User: The target is a bacterial DUF4920 domain-containing protein.

Target sequence: MKKIMYAALLCAAMVSCKNSEETKEEETVITEETETANKDLAYASFGEEITAAGALDAATIAERYESLKPGDTISTSFVSTVNSVCKMKGCWMNLEIPGDEDVSVKFKDYGFFVPKDIEGKEVVVEGKAFLKEVSVEDQKHFAEDAGKSEEEIAAITEPKQELAFLANGVLLKQ

Starting minibinder: DEFDRLVRQIRNARNEEEFERYMEELYDYKEDYRERGRDDEELRYMLRELDRLEERYRYQRRRWERQLEQQ

This is the structural model for those sequences.
Amino acid sequence: MKKIMYAALLCAAMVSCKNSEETKEEETVITEETETANKDLAYASFGEEITAAGALDAATIAERYESLKPGDTISTSFVSTVNSVCKMKGCWMNLEIPGDEDVSVKFKDYGFFVPKDIEGKEVVVEGKAFLKEVSVEDQKHFAEDAGKSEEEIAAITEPKQELAFLANGVLLKQ
Amino acid sequence: DEFDRLVRQIRNARNEEEFERYMEELYDYKEDYRERGRDDEELRYMLRELDRLEERYRYQRRRWERQLEQQ
Repeated sequence: MKKIMYAALLCAAMVSCKNSEETKEEETVITEETETANKDLAYASFGEEITAAGALDAATIAERYESLKPGDTISTSFVSTVNSVCKMKGCWMNLEIPGDEDVSVKFKDYGFFVPKDIEGKEVVVEGKAFLKEVSVEDQKHFAEDAGKSEEEIAAITEPKQELAFLANGVLLKQ
Repeated sequence: DEFDRLVRQIRNARNEEEFERYMEELYDYKEDYRERGRDDEELRYMLRELDRLEERYRYQRRRWERQLEQQ
């Protein structure tokens, strides 16, 4: 008998979205002016609201990772291109930076996710950059899955650090 | 309990579809728990387990993809 209480909460959230949708649907005939999303450099926002202003470029964040020590974190934001995204629910993504490794991004508290069809798109992430240790056992596991030779697998003898980022917010360039 | 049951099912998943199905249920369970206004040790435990399962997915997905290609 408590079927009604949740409806009131939804009404407040729907008013803004409806206005946006109706405006967009009525402008189907005005072709070139609809490129405004391209000119406005519009973003879709996920998680906490963040800004693109002051975001580091990919080369700069790569330099920051090179000087980062295990156990330390840097609170920052940066711009990059999505190389891959979780096919399950968009619960992680890998971002392109100069060098041999991508940045592995996860989202704070699993409280938000990104679209699964964003490979190749530009994003801004804000959060904490850090190094995550990958054990010898895990590295060998990855190498076996990648089809590496026995010689390549046997050469894995020390832990390594993965480039990690815990994002509290994401902007997706549309 | 229900959370621990789902974790066991995910650890024993035989393919990507089973893994994804139980992970969806686990995310839903955690969010329902959080929405009840609870911010306690149980929620923190759930978040840690989710981290571990997400790492497992990264490894396991590649294995399942190979098994499908060999069929």

Advisor: Every structure and every change in binding described here is a prediction, not a measurement.

User: The first design swaps the binder's leucine 47 to tryptophan and glutamate 54 to methionine. What happens?

Advisor: Leu47 rests against target Asp109, and Glu54 against target Tyr110. The design is predicted to bind worse, so the starting sequence remains the baseline. It has no reliably modelled pose, and neither swap can be blamed individually.

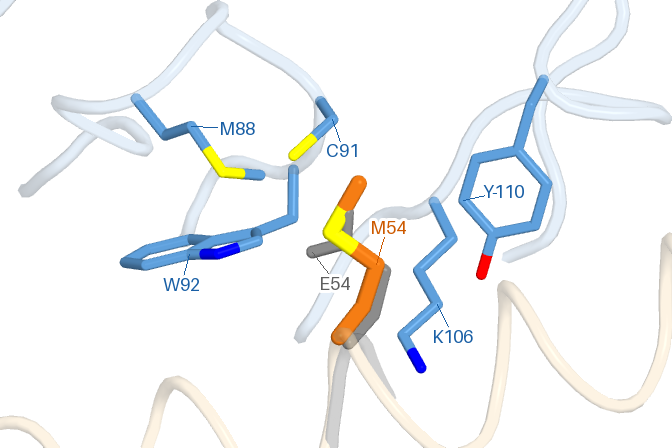
Glutamate 54 to methionine, overlaid on the earlier pose near target Met88, Cys91 and Tyr110, with the old side chain gray, the new one orange and target residues blue. Here and below, any dashes link polar atoms that lie close in one sampled model; some don't hold up in repeat predictions, and the text doesn't count them.

User: What about just leucine 47 to phenylalanine?

Advisor: This again replaces the leucine beside target Asp109. The swap is computed to be unfavorable. The binder's placement is uncertain, but an aromatic ring may be too bulky for this spot.

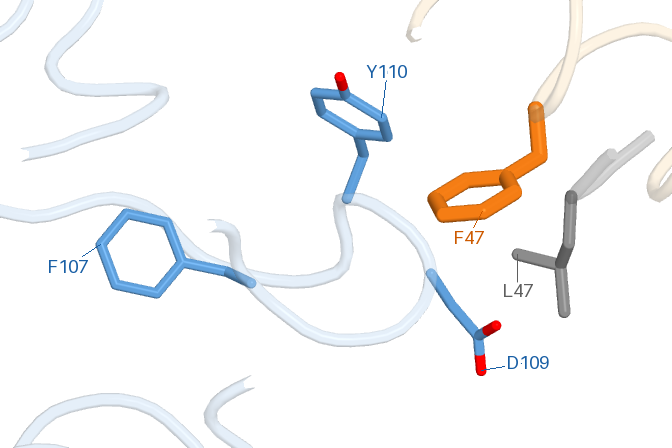
Leucine 47 to phenylalanine, with target Phe107, Asp109 and Tyr110.

User: And leucine 50 to isoleucine with glutamine 60 to leucine?

Advisor: Both lie on the binder's third helix, where Leu50 touches target Tyr110 and Gln60 has no steady partner. This design is predicted to bind better and becomes the baseline. Ile50 still meets Tyr110, while Leu60 and binder Tyr59 now lie against target Asp145. Binder Glu24 loses its salt bridge to target Lys89, and binder Tyr27 its contact with target Met88. The added packing around Asp145 may outweigh those losses, though the swaps are not tested separately.

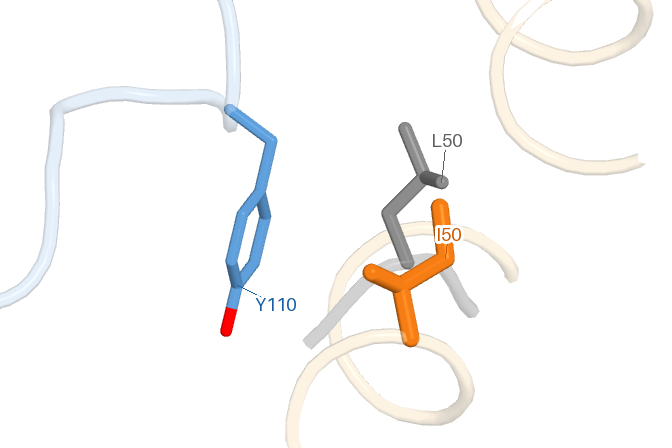
Leucine 50 to isoleucine, beside target Tyr110.

User: How do lysine 30 to arginine and arginine 66 to glutamate fare?

Advisor: Both original residues hydrogen-bond to the target's backbone, Lys30 at Asp109 and Tyr110, and Arg66 at Ala146. Predicted binding is far worse, and no trustworthy pose emerges. Glutamate cannot donate a hydrogen bond as arginine does, which could account for part of the loss.

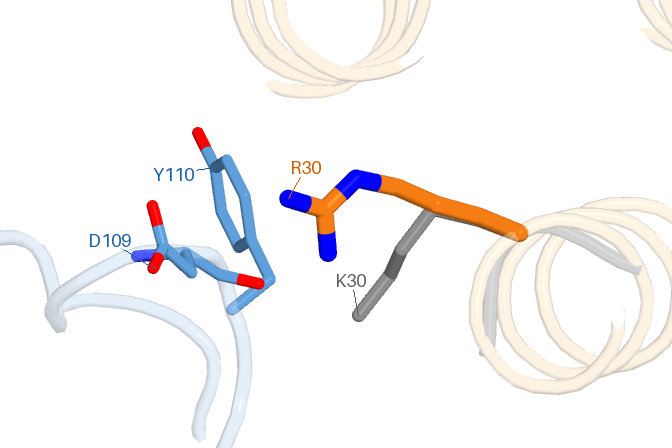
Lysine 30 to arginine, overlaid on the earlier pose beside target Asp109 and Tyr110.

User: What comes of tyrosine 27 to glutamate plus aspartate 51 to glutamate?

Advisor: Tyr27, on the binder's second helix, sits against target Lys89, Cys91, Tyr110 and Phe113. Binder Asp51 forms salt bridges with target Lys106 and Lys132, and both touches and hydrogen-bonds to Tyr110. The pair is computed to be strongly unfavorable, with no dependable pose. A charge may be costly on the largely nonpolar patch facing position 27, and a longer acid at 51 may misalign its polar contacts.

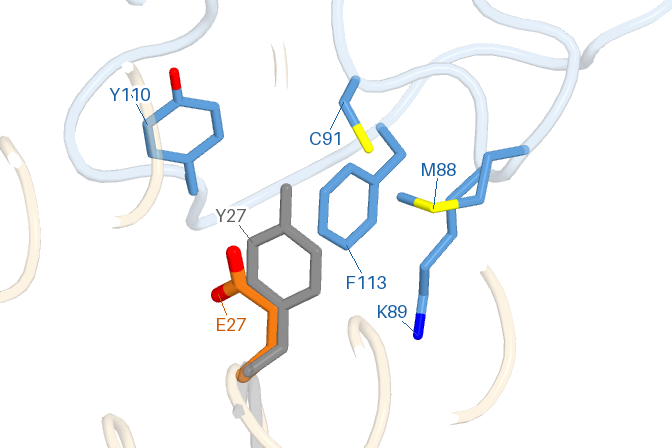
Tyrosine 27 to glutamate, overlaid on the earlier pose among target Lys89, Cys91, Tyr110 and Phe113.

User: What does lysine 30 to tyrosine do?

Advisor: It removes the amine that bonds to the backbone of target Asp109 and Tyr110. The design is predicted to bind worse. Its new contacts are uncertain, but a rigid ring may not fully reproduce the flexible lysine's hydrogen bonds.

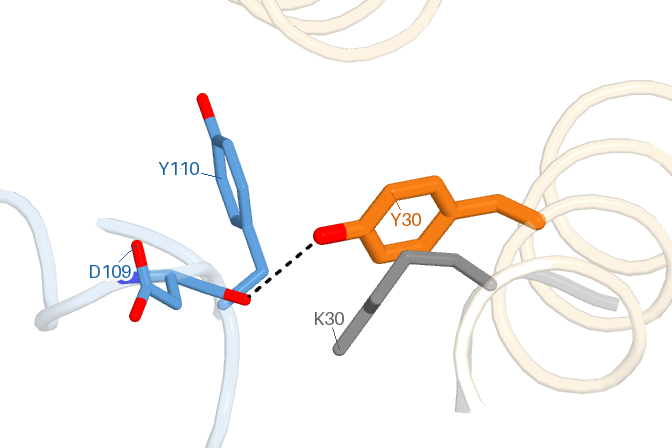
Lysine 30 to tyrosine, with target Asp109 and Tyr110.

User: And arginine 56 to phenylalanine?

Advisor: In the baseline, Arg56 reaches from the third helix to lie against target Asp145 and form a salt bridge with it. This swap is computed to be unfavorable, leaving the pose in doubt. Losing the charge pair is a plausible cause.

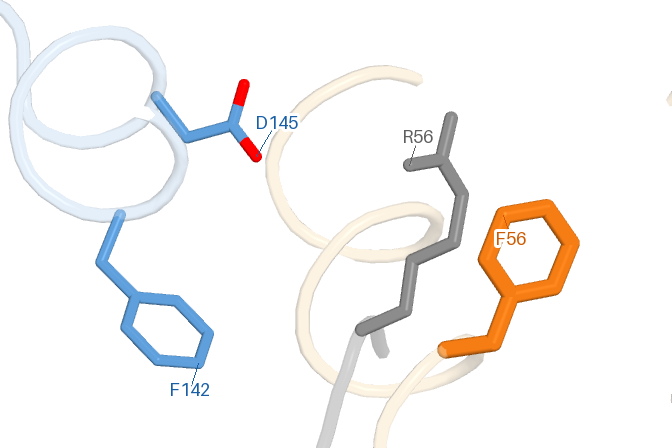
Arginine 56 to phenylalanine, near target Phe142 and Asp145.

User: Suppose the swaps are tyrosine 27 to phenylalanine and arginine 58 to tyrosine.

Advisor: Tyr27 contacts target Lys89, Cys91, Tyr110 and Phe113, and Arg58 leans on target Trp92. Predicted binding is about the same, so the baseline stands. Phe27 keeps those partners and adds target Met88, Tyr58 finds no lasting contact, and binder Glu24 regains its salt bridge to Lys89. The hydroxyl at 27 seems dispensable, although gains and losses could be cancelling.

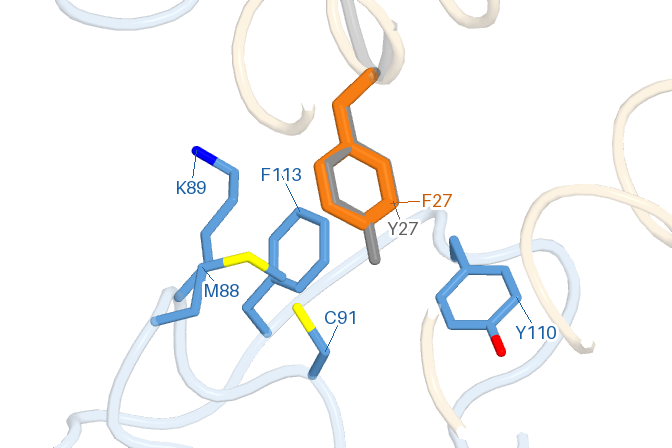
Tyrosine 27 to phenylalanine, with the old binder overlaid on the new pose near target Met88, Lys89, Cys91, Tyr110 and Phe113.

User: What about lysine 30 to tyrosine together with aspartate 51 to serine?

Advisor: Lys30 bonds to the target's backbone, while Asp51 engages target Lys106, Lys132 and Tyr110. The combination is predicted to bind worse and cannot be placed with confidence. Serine cannot form salt bridges, but Tyr30 alone is already computed to be unfavorable, so serine's share is unclear.

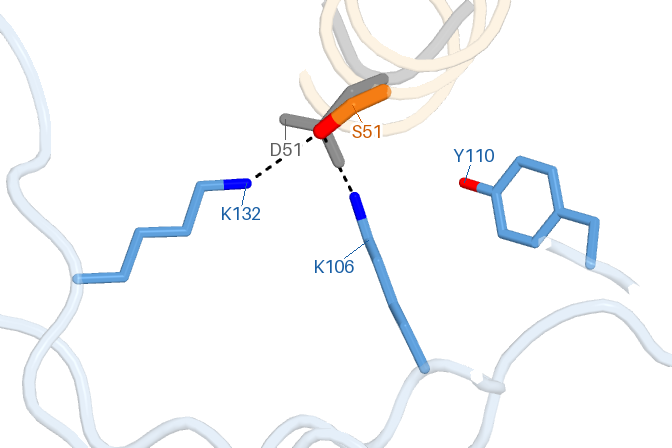
Aspartate 51 to serine, with target Lys106, Tyr110 and Lys132.

User: How does isoleucine 50 to asparagine compare?

Advisor: Ile50 lies against target Tyr110. Replacing it is computed to be unfavorable. There is no reliable pose to inspect, but a polar amide probably covers the aromatic ring less well than a hydrocarbon side chain does.

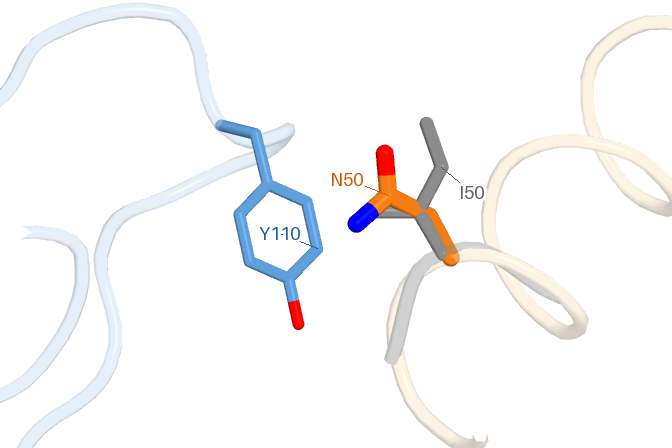
Isoleucine 50 to asparagine, beside target Tyr110.

User: And leucine 47 to isoleucine with arginine 62 to glutamate?

Advisor: Leu47 touches target Asp109, and Arg62, farther along the same helix, touches target Ala146. The design is predicted to bind better, and both swaps enter the baseline. Each new residue keeps its predecessor's partner, and the salt bridge from binder Glu24 to target Lys89 returns. These contacts do not reveal which swap helps.

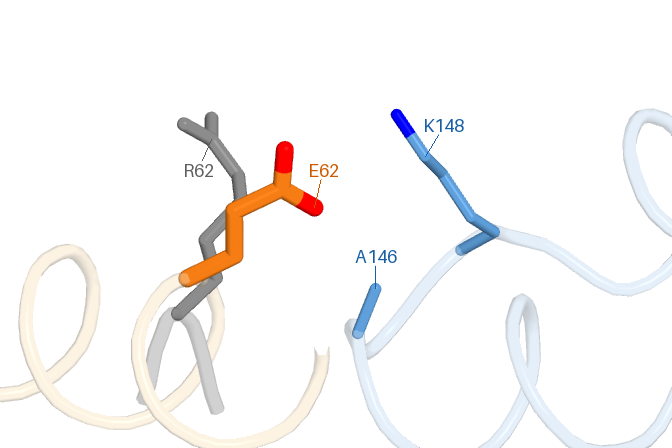
Arginine 62 to glutamate, near target Ala146 and Lys148.

User: What follows from glutamate 54 to tyrosine and glutamate 55 to valine?

Advisor: Glu54 rests on target Cys91 and Tyr110. Glu55 pairs with target Lys106 and Lys132 and touches target Phe142. This design is predicted to bind much worse, with no credible pose. Valine gives up the salt bridges and tyrosine may crowd its site, so either or both could be responsible.

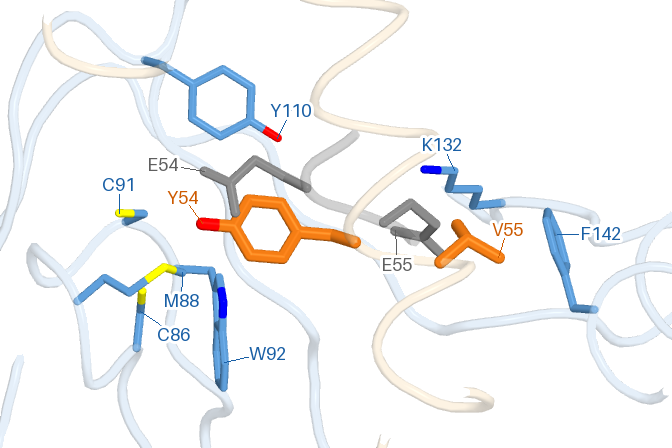
Glutamate 54 to tyrosine and glutamate 55 to valine, with target Cys91, Tyr110, Lys132 and Phe142.

User: What about glutamate 24 to glutamine?

Advisor: Glu24, on the second helix, touches target Lys89 and forms a salt bridge with it. Computed binding is essentially unchanged, and the swap is not kept. Gln24 hydrogen-bonds to the same lysine, suggesting that a neutral polar partner is enough here.

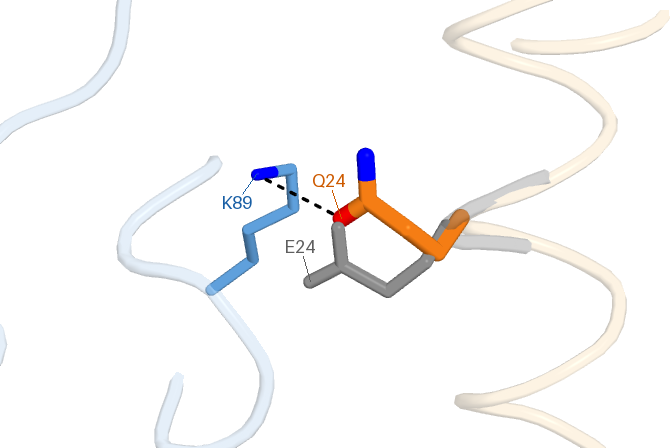
Glutamate 24 to glutamine, beside target Lys89.

User: How does lysine 30 to arginine do on its own?

Advisor: Lys30 still bonds to the backbone of target Asp109 and Tyr110. The swap is computed to be unfavorable. Arg30 keeps those bonds, while binder Arg58 gains a salt bridge to target Glu162 and binder Tyr59 loses touch with target Asp145. The contacts offer no clear explanation, though the larger group may shift the binder.

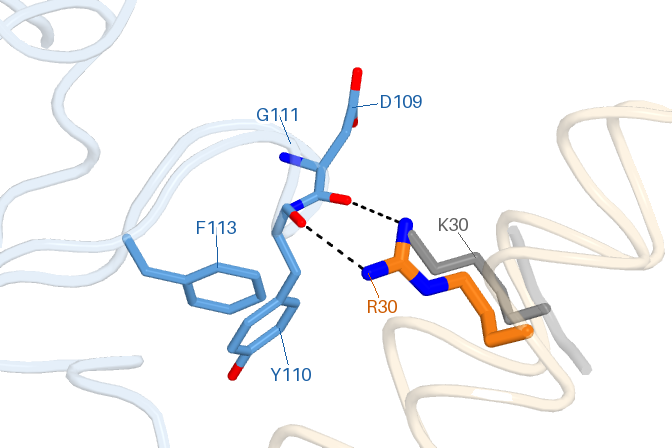
Lysine 30 to arginine, with target Asp109, Tyr110, Gly111 and Phe113.

User: And glutamate 54 to leucine with glutamate 55 to aspartate?

Advisor: Glu54 sits against target Cys91 and Tyr110, and Glu55 engages target Lys106, Lys132 and Phe142. The pair is computed to be favorable and joins the baseline. Both new residues keep those partners. Binder Ile47 gains contact with Tyr110 and binder Asp51 presses against Lys106, while binder Arg56 loses its packing against target Asp145. Leucine probably suits the nonpolar surface, and aspartate preserves the charge on a shorter arm, but their contributions cannot be separated.

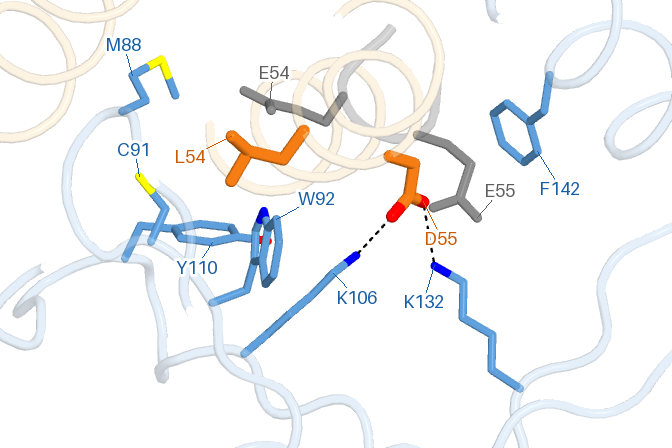
Glutamate 54 to leucine and glutamate 55 to aspartate, among target Cys91, Lys106, Tyr110, Lys132 and Phe142.

User: What happens with tyrosine 27 to leucine?

Advisor: Tyr27 now touches target Lys89, Cys91 and Phe113. With leucine the design is predicted to bind better, making it the baseline. Leu27 retains only Phe113, and binder Ile47 loses its contact with target Tyr110. The contacts alone do not explain the gain; perhaps a smaller nonpolar side chain fits more easily.

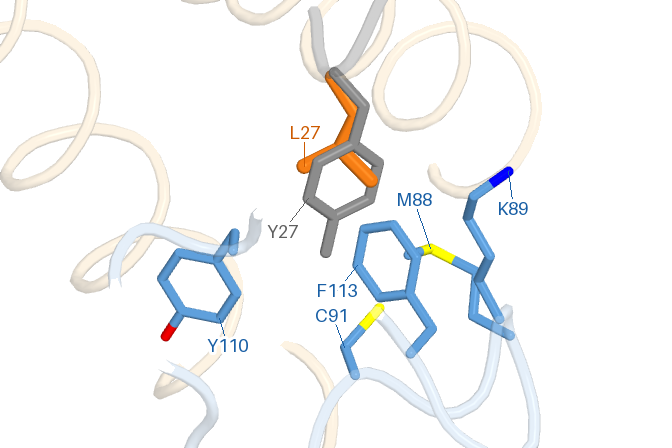
Tyrosine 27 to leucine, near target Lys89, Cys91 and Phe113.

User: And lysine 30 to tyrosine with tyrosine 57 to glutamine?

Advisor: Lys30 bonds to the backbone of target Asp109 and Tyr110, and Tyr57 covers target Cys86 and Met88. Predicted binding stays roughly level, so neither swap is kept. Tyr30 bonds to the Asp109 backbone and rests on Tyr110, while Gln57 only grazes target Met88 and Trp92. Binder Asp28 and Glu31 gain salt bridges to target Lys89, and binder Leu27 trades target Phe113 for Cys91. Binder Tyr59 and Arg61 lose target Asp145 and Lys87, respectively. These changes may offset one another, and the cost of Tyr30 appears to depend on its surroundings.

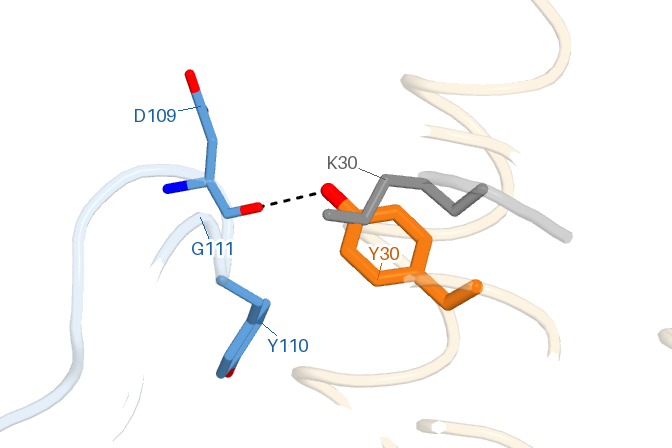
Lysine 30 to tyrosine, with target Asp109, Tyr110 and Gly111.

User: Which design comes out best overall?

Advisor: The current baseline is predicted to bind far better than the start. It carries Leu27, Ile47, Ile50, Leu54, Asp55, Leu60 and Glu62.

Its sequence: DEFDRLVRQIRNARNEEEFERYMEELLDYKEDYRERGRDDEELRYMIREIDRLLDRYRYLRERWERQLEQQ

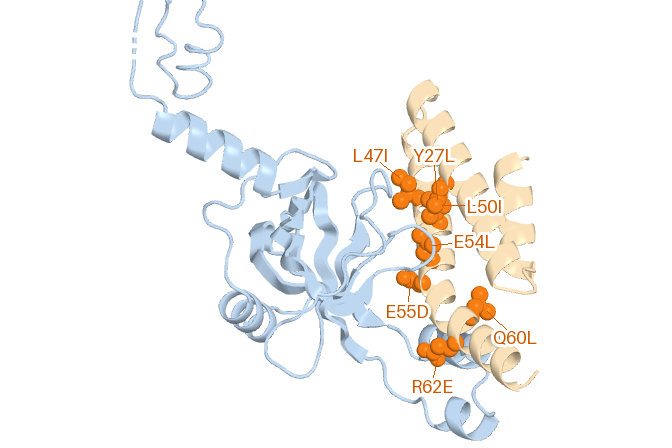
The whole final complex, with the target pale blue, the binder pale orange and side chains that differ from the start as orange spheres.

User: What does this target want from a binder?

Advisor: The predictions favor medium-sized aliphatic side chains at binder positions 27, 47, 50 and 54, facing target Met88, Cys91, Asp109, Tyr110 and Phe113. Binder Phe19, Met23 and Tyr57 also cover Met88. Alongside that patch, they favor acids at 51 and 55 for target Lys106 and Lys132, and lysine at 30 for the target's backbone. Position 24 accepts either glutamate or glutamine.

Against the target helix spanning Phe142 to Ala146, the favored design uses a salt bridge from Arg56, packing from Tyr59, Leu60 and Glu62, and hydrogen bonds from Arg63 and Arg66 to the backbone.

The predictions disfavor aromatic bulk at 47, asparagine at 50, arginine at 30 and phenylalanine at 56. Paired swaps also caution, less certainly, against glutamate at 27, 51 or 66, tyrosine at 54, and removing the acid at 55.